Client: A leucine in a loop of my target sits ringed by binder side chains. The target is a diguanylate cyclase from an Acidobacteriota bacterium, possibly just one domain of it, and the binder is a 67-residue minibinder.

The target sequence is: MQHEALTDGLTGCFNRRFFEIQLERDLHLATRMRQPVSLIFLDVDHFKHVNDTYGHDAGDAALRILANALREEVRGVDTAARYGGEEFAIILPQAGPDGALAVAERLRSRIERTEVPGVGCITASLGVATYPLHASSRDLLVTTADRALYHAKNTGRNRVCSPTDFPLEEMPALPSEPDTTARDTAEVLAESRAALESQESVLPSDL

The starting binder is: MSREEFEEEVEVLREFIESPESKNYNSEYLREFLEELESGENREENEEILRDQISFFRAILKRRRRR

Structure prediction before any mutation:
């Protein structure tokens, strides 16, 4: 029996595959119905440090607690997924930018106040973007939310950011639209993240 | 929303659409949205959508003035 092909075994959230399927469906419906869709990317702050200091069982507990907070804050029509090791993604159909920011801030605040046994409190950084306002396509929506997350992590962590918080023209150009070859979300994100990393120069810390 | 509040928010959207910063976002959507707001089509839904977006437009316009 194929078990939980669309869910993450550790957290019970949906997995990346389900997220990608559902994002396409929600955007298709939103375009037809002329409704917004917001995307939140979330990353656990200093997760490697949690694992290194308190062990992998503590890191797993942190992810389960975060996933529980996500499931309790989202509606039945929303999608909460574990996108990567310490990354989560939330799809909010029919939510505009202010509504999505409110959800993201509730998540951030709840995570900050929730104690992880053996560790204490953890925090998360969140990036938010809204179709069709901030992005005209799936690829732009995904990369814009990721760039907002990147900004949150680079301006202090434990915060929610959106395109309101940074000018898109100051970030590296998004990849040109490809020819007719389909690309999945993971490929788009990898290209966008590589461009961001190559733009950032690391100066010696002795400055 | 009051008629005065609505008209003020529509003017903010119009100012944003005319700004250079709008090119970094979905300009075609915004122009079509403005036409629907002015026509009265789907009034209640479009007013809620506008209200939910207005903080973004104001923030971008304010940031532009500080440059």
């Amino acid at each position: 029996m194929q078990h939980e092909a669309l869910t993450d075994g550790l957290t019970g959230c949906f997995n990346r595959r389900f997220f990608e399927i559902q994002l396409e469906r929600d955007l298709h419906l939103a375009t037809r119905m002329r409704q917004p869709v917001s995307l939140i990317f979330l990353d656990v702050d200093h997760f490697k440090h949690v694992n290194d200091t308190y062990g992998h069982d503590a890191g797993d507990a942190a992810l389960r607690i975060l996933a529980n907070a996500l499931r309790e804050e989202v509606r039945g029509v929303d999608t909460a997924a574990r996108y990567g090791g310490e990354e989560f993604a939330i799809i909010l159909p029919q939510a505009g930018p202010d509504g999505a920011l409110a959800v993201a801030e509730r998540l951030r605040s709840r995570i900050e106040r929730t104690e992880v046994p053996g560790v204490g409190c953890i925090t998360a950084s969140l990036g938010v973007a809204t179709y069709p306002l901030h992005a005209s396509s799936r690829d732009l929506l995904v990369t814009t939310a990721d760039r907002a997350l990147y900004h949150a992590k680079n301006t202090g962590r434990n915060r929610v950011c959106s395109p309101t918080d940074f000018p898109l023209e100051e970030m590296p150009a998004l990849p040109s639209e490809p020819d007719t070859t389909a690309r999945d979300t993971a490929e788009v994100l990898a290209e966008s993240r590589a461009a961001l990393e190559s733009q950032e120069s690391v100066l010696p810390s002795d400055l | 929303m009051s008629r005065e509040e609505f008209e003020e928010e529509v003017e903010v959207l119009r100012e944003f659409i005319e700004s250079p910063e709008s090119k970094n976002y979905n300009s075609e959507y915004l122009r079509e949205f403005l036409e629907e707001l002015e026509s009265g089509e789907n009034r209640e839904e479009n007013e809620e959508i506008l209200r939910d977006q207005i903080s973004f437009f104001r923030a971008i316009l304010k940031r532009r003035r500080r440059r």

Consultant: That leucine is the target's L133. All the structures and binding outcomes here are computed, and none is measured. Each design mutates the best binder so far, which we call the template.

Client: Is binding preserved in the design with Y25T and D52R?

Consultant: No, it's predicted to be greatly reduced. In the template, binder Y25 lies against target H134 and L168, while binder D52 hydrogen-bonds to the backbone of target G96, D98 and G99. The variant has no reliable placement. Threonine may be too small and arginine ill-suited to that backbone, but their effects can't be separated.

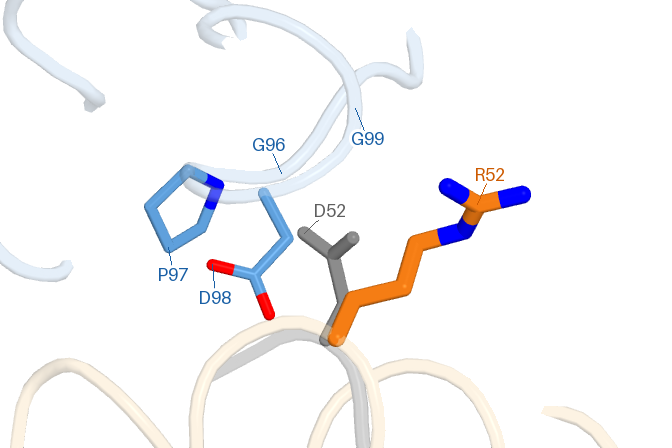
D52R laid onto the template's pose near target G96, P97, D98 and G99, with the old side chain gray, the new one orange and target residues blue. In every panel, a dashed line is a polar contact in that particular model; the description keeps to bonds found in a majority of the models.

Client: Say we engineer in N24Y and I54R. Gain, loss, or no real change?

Consultant: A predicted gain, and this becomes the template. In binder helix 2, N24 only grazes target L168 and E169, whereas tyrosine rests against L168. In helix 4, I54 has no lasting contact, and arginine just reaches target D98. Extra nonpolar contact or charge attraction could each contribute.

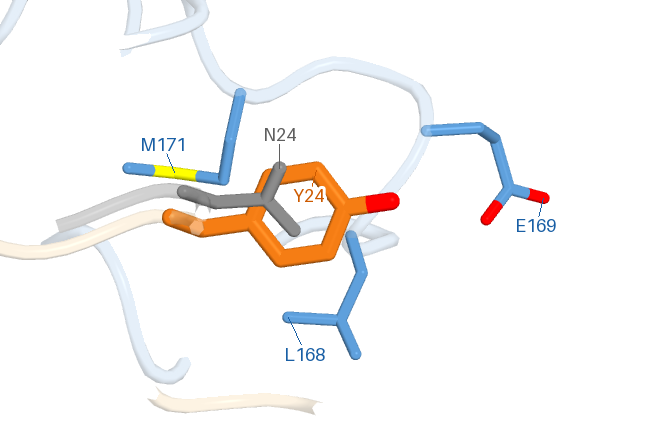
N24Y with target L168, E169 and M171.

Client: Evaluate Y29F, E36Y and R63K together: better binder, worse, or equivalent?

Consultant: A much worse binder in the prediction, with no dependable pose. Binder Y29 normally lies on target P132 and L133, binder E36 forms a salt bridge with target R34, and binder R63 hydrogen-bonds to the backbone of target T164 and F166. Losing the hydroxyl, the negative charge or the guanidinium group could each matter.

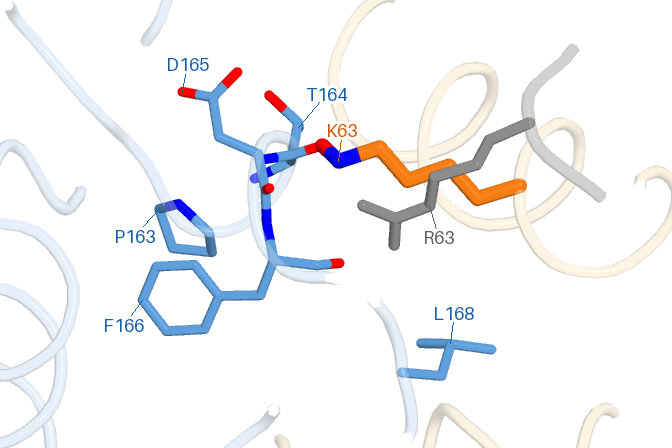
R63K with target P163, T164, F166 and L168.

Client: Tell me whether N26Y, E36Q and E45Y affect binding.

Consultant: They seem to: modelled binding weakens sharply, and the pose is uncertain. The binder's loop residue N26 hydrogen-bonds to the backbone of target P132 and L133, a fit that tyrosine may crowd. E36Q removes the charge that pairs with target R34, while E45Y replaces a residue that only brushes target Q35. No single mutation can be blamed.

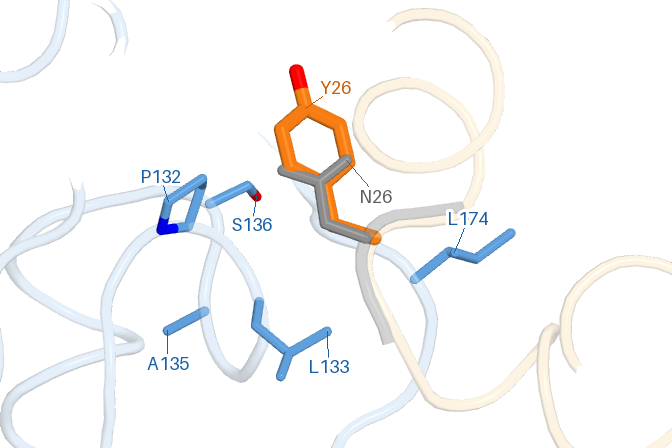
N26Y with target P132, L133, A135 and S136.

Client: Are S22A, R31K and Q53Y likely to hurt the interaction?

Consultant: No, they're expected to help, and all three join the template. Binder positions 22 and 31 make no stable target contact before or after. Position 53 lies on target P97 and L133 either way, and a ring may cover those nonpolar residues better, though that mutation isn't isolated. Binder E36 also gains packing against target R34.

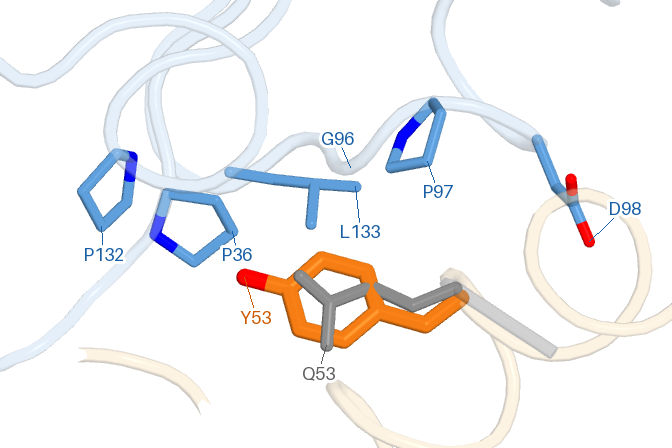
Q53Y with target P36, P97, P132 and L133.

Client: Is the combination of L30V, I49T and R63E favourable?

Consultant: No, it's computed to be strongly unfavourable. Shortening binder L30 leaves it scarcely touching target L133. Binder T49 still meets target P36, but R63E loses the hydrogen bond to the backbone of target T164, whose carbonyl needs a donor. Binder F57 gains contact with target L133, while binder Y24 and Y25 lose target E169 and L168, respectively. Several losses may add up.

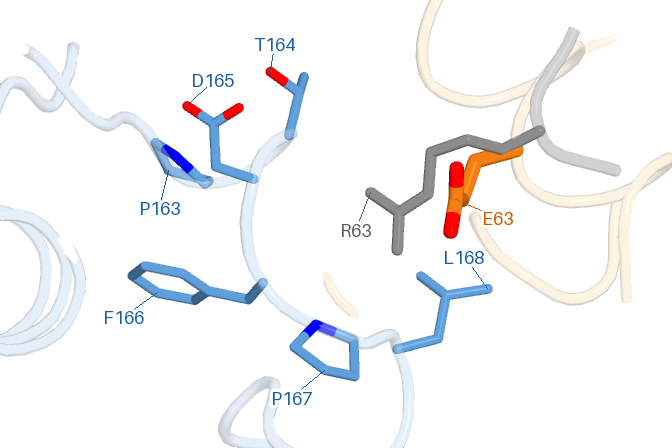
R63E with target T164, D165, F166 and P167.

Client: Is binding preserved with I49V alone?

Consultant: No, predicted binding is reduced. Both side chains sit against target P36, so the contacts don't explain the drop. Valine's missing carbon may leave a looser fit.

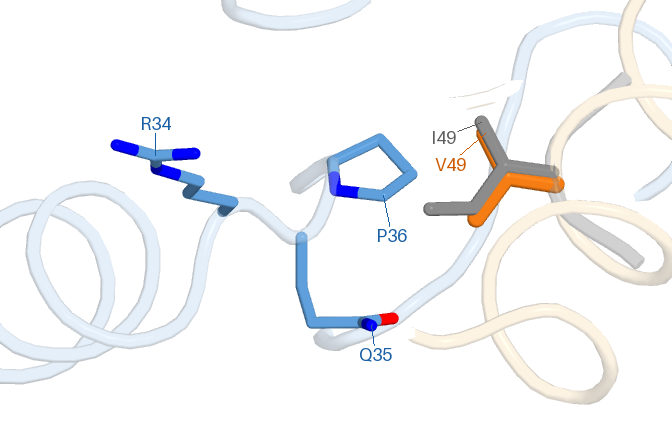
I49V with target R34, Q35 and P36.

Client: Say we introduce Y29I, D52N and F56L. Gain, loss, or no real change?

Consultant: A large predicted loss, with no convincing bound arrangement. Two rings go: binder Y29 from target P132 and L133, and binder F56 from target P97, L133, H134 and T164. D52N also swaps an oxygen for an amide group, which may disturb bonding to the target backbone around G96. Any of these could be responsible.

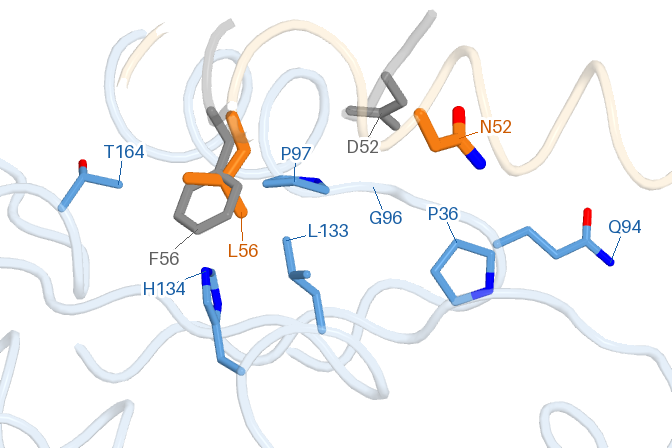
D52N and F56L with target G96, P97, L133, H134 and T164.

Client: Evaluate Y25E: better, worse, or equivalent?

Consultant: Far worse, as modelled. The binder's tyrosine rests on target H134 and L168, and with glutamate the binder can't be placed reliably. Since this is a lone mutation, it suggests that the patch favours a ring over a negative charge.

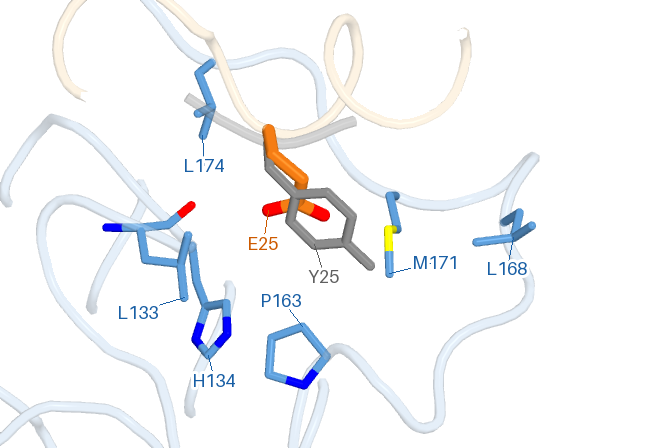
Y25E with target H134, P163, L168 and M171.

Client: Tell me whether K23A, S55P and F56D affect binding.

Consultant: They seem to: predicted binding falls steeply, leaving no trustworthy pose. Binder K23 has no steady partner, but S55 hydrogen-bonds to target D98, and proline removes its hydroxyl and may distort helix 4. F56D puts a charge where the ring meets target P97 and L133. The helix 4 mutations are plausible causes, though neither is isolated.

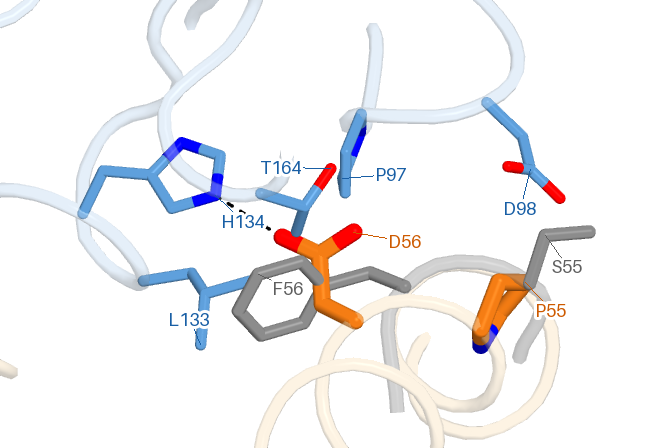
F56D and S55P with target P97, D98, L133, H134 and T164.

Client: Is E45Q likely to hurt the interaction?

Consultant: No, it's predicted to help, and it enters the template. Binder E45 hardly meets target Q35. Glutamine lies against Q35, hydrogen-bonds to it, and also bonds to the backbone of target M33 and R34. The likely reason is that an amide can donate hydrogen bonds to carbonyls, which a carboxylate cannot.

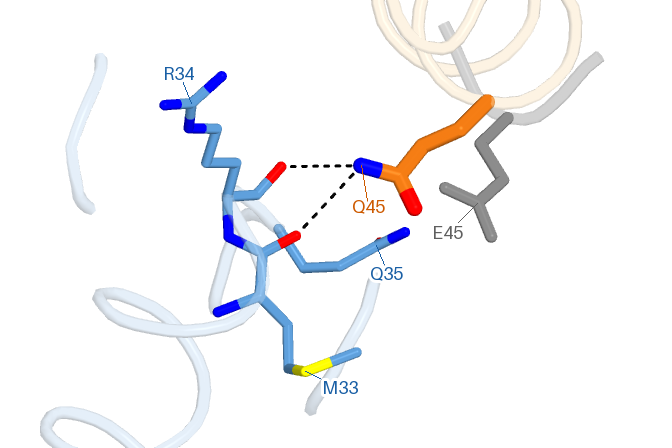
E45Q with target M33, R34 and Q35.

Client: Is R51K a favourable change?

Consultant: Neutral in the prediction, so the template keeps R51. Both residues are positive and only skim target D98, so little seems to change.

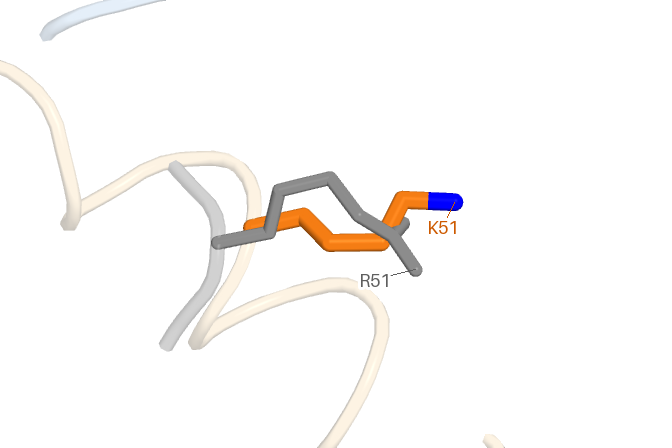
R51K, with no target residue near enough to be drawn.

Client: Is binding preserved in the Q45Y design?

Consultant: No, computed binding is much reduced. Tyrosine keeps a hydrogen bond to the backbone of target R34 but loses glutamine's contacts with M33 and Q35. Target R34 also loses its packing with binder E36 and a salt bridge with binder E41. The ring probably can't reproduce the amide's geometry.

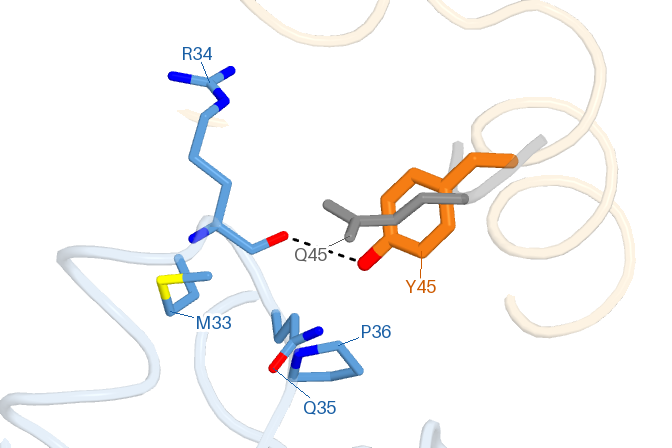
Q45Y with target M33, R34, Q35 and P36.

Client: Say we make Y25F. Gain, loss, or no real change?

Consultant: A predicted gain, carried into the template. Phenylalanine keeps target H134 and L168 and adds P163 and M171, while binder I60 gains contact with target L168. Without the hydroxyl, the ring probably settles further into this largely nonpolar patch. That also fits the poor predictions for the designs with glutamate or threonine here.

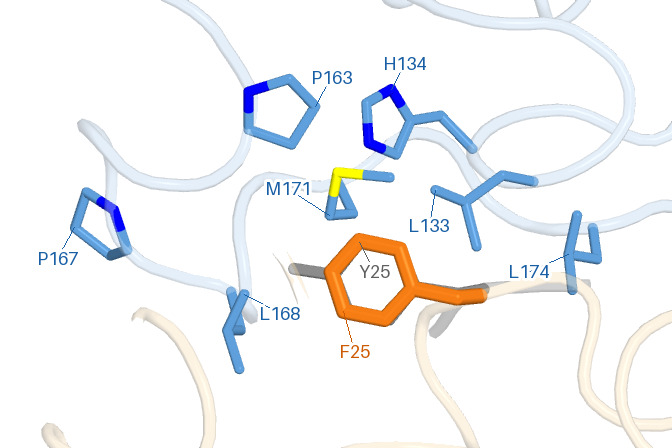
Y25F with target H134, P163, L168 and M171.

Client: Evaluate R54K: better, worse, or equivalent?

Consultant: Equivalent, as modelled, and R54 stays. Either side chain makes only glancing contact with target D98. Binder E36 loses its packing against target R34, at no evident cost.

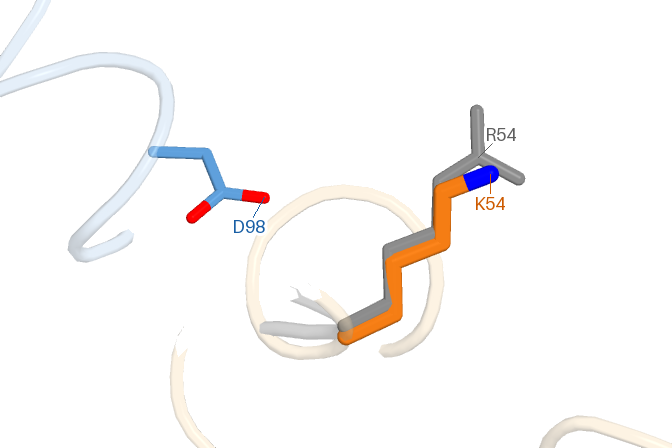
R54K with target D98.

Client: Tell me whether E32P affects binding.

Consultant: It seems to: predicted binding weakens. Neither residue holds a target contact, yet binder Y29 loses its packing with target L133, and binder E36 its packing with target R34. Proline lacks the backbone hydrogen a helix uses, so it may distort helix 3 and shift both neighbours.

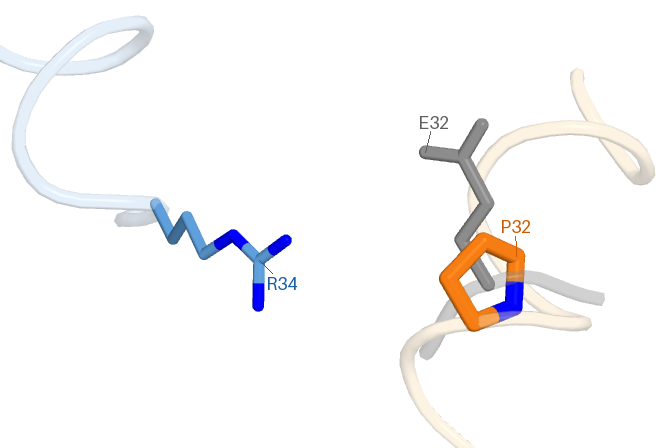
E32P with target R34.

Client: Which design is best overall?

Consultant: The one carrying S22A, N24Y, Y25F, R31K, E45Q, Q53Y and I54R. It is predicted to bind far better than the start, with a confidently modelled interface.

Its sequence is: MSREEFEEEVEVLREFIESPEAKYFNSEYLKEFLEELESGENREQNEEILRDYRSFFRAILKRRRRR

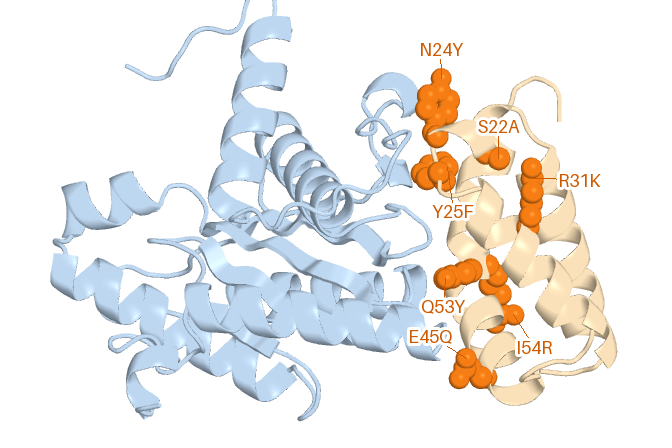
The whole final complex, with the target pale blue, the binder pale orange and side chains that differ from the start as orange spheres.

Client: What does this target want from a binder?

Consultant: The predictions favour a nonpolar ring at binder position 25, against target H134, P163, L168 and M171. They favour glutamine at binder 45, bonding to target M33, R34 and Q35, and isoleucine over valine at binder 49, on target P36. Single mutations support all three.

The remaining evidence comes from contacts and grouped mutations, so it is less certain. The favoured designs surround target L133 with binder Y29, L30, Y53 and F56, and place binder Y24 on target L168. They keep binder N26, D52 and R63 hydrogen-bonded to the target backbone, binder S55 bonded to target D98, and binder E36 paired with target R34. At the edge, binder positions 51 and 54 accept lysine or arginine.

In the binder, the predictions argue against a negative charge at 25, tyrosine at 45 and proline within the contacting helices, and more tentatively against shrinking the side chains that surround target L133 or replacing those that bond to its backbone.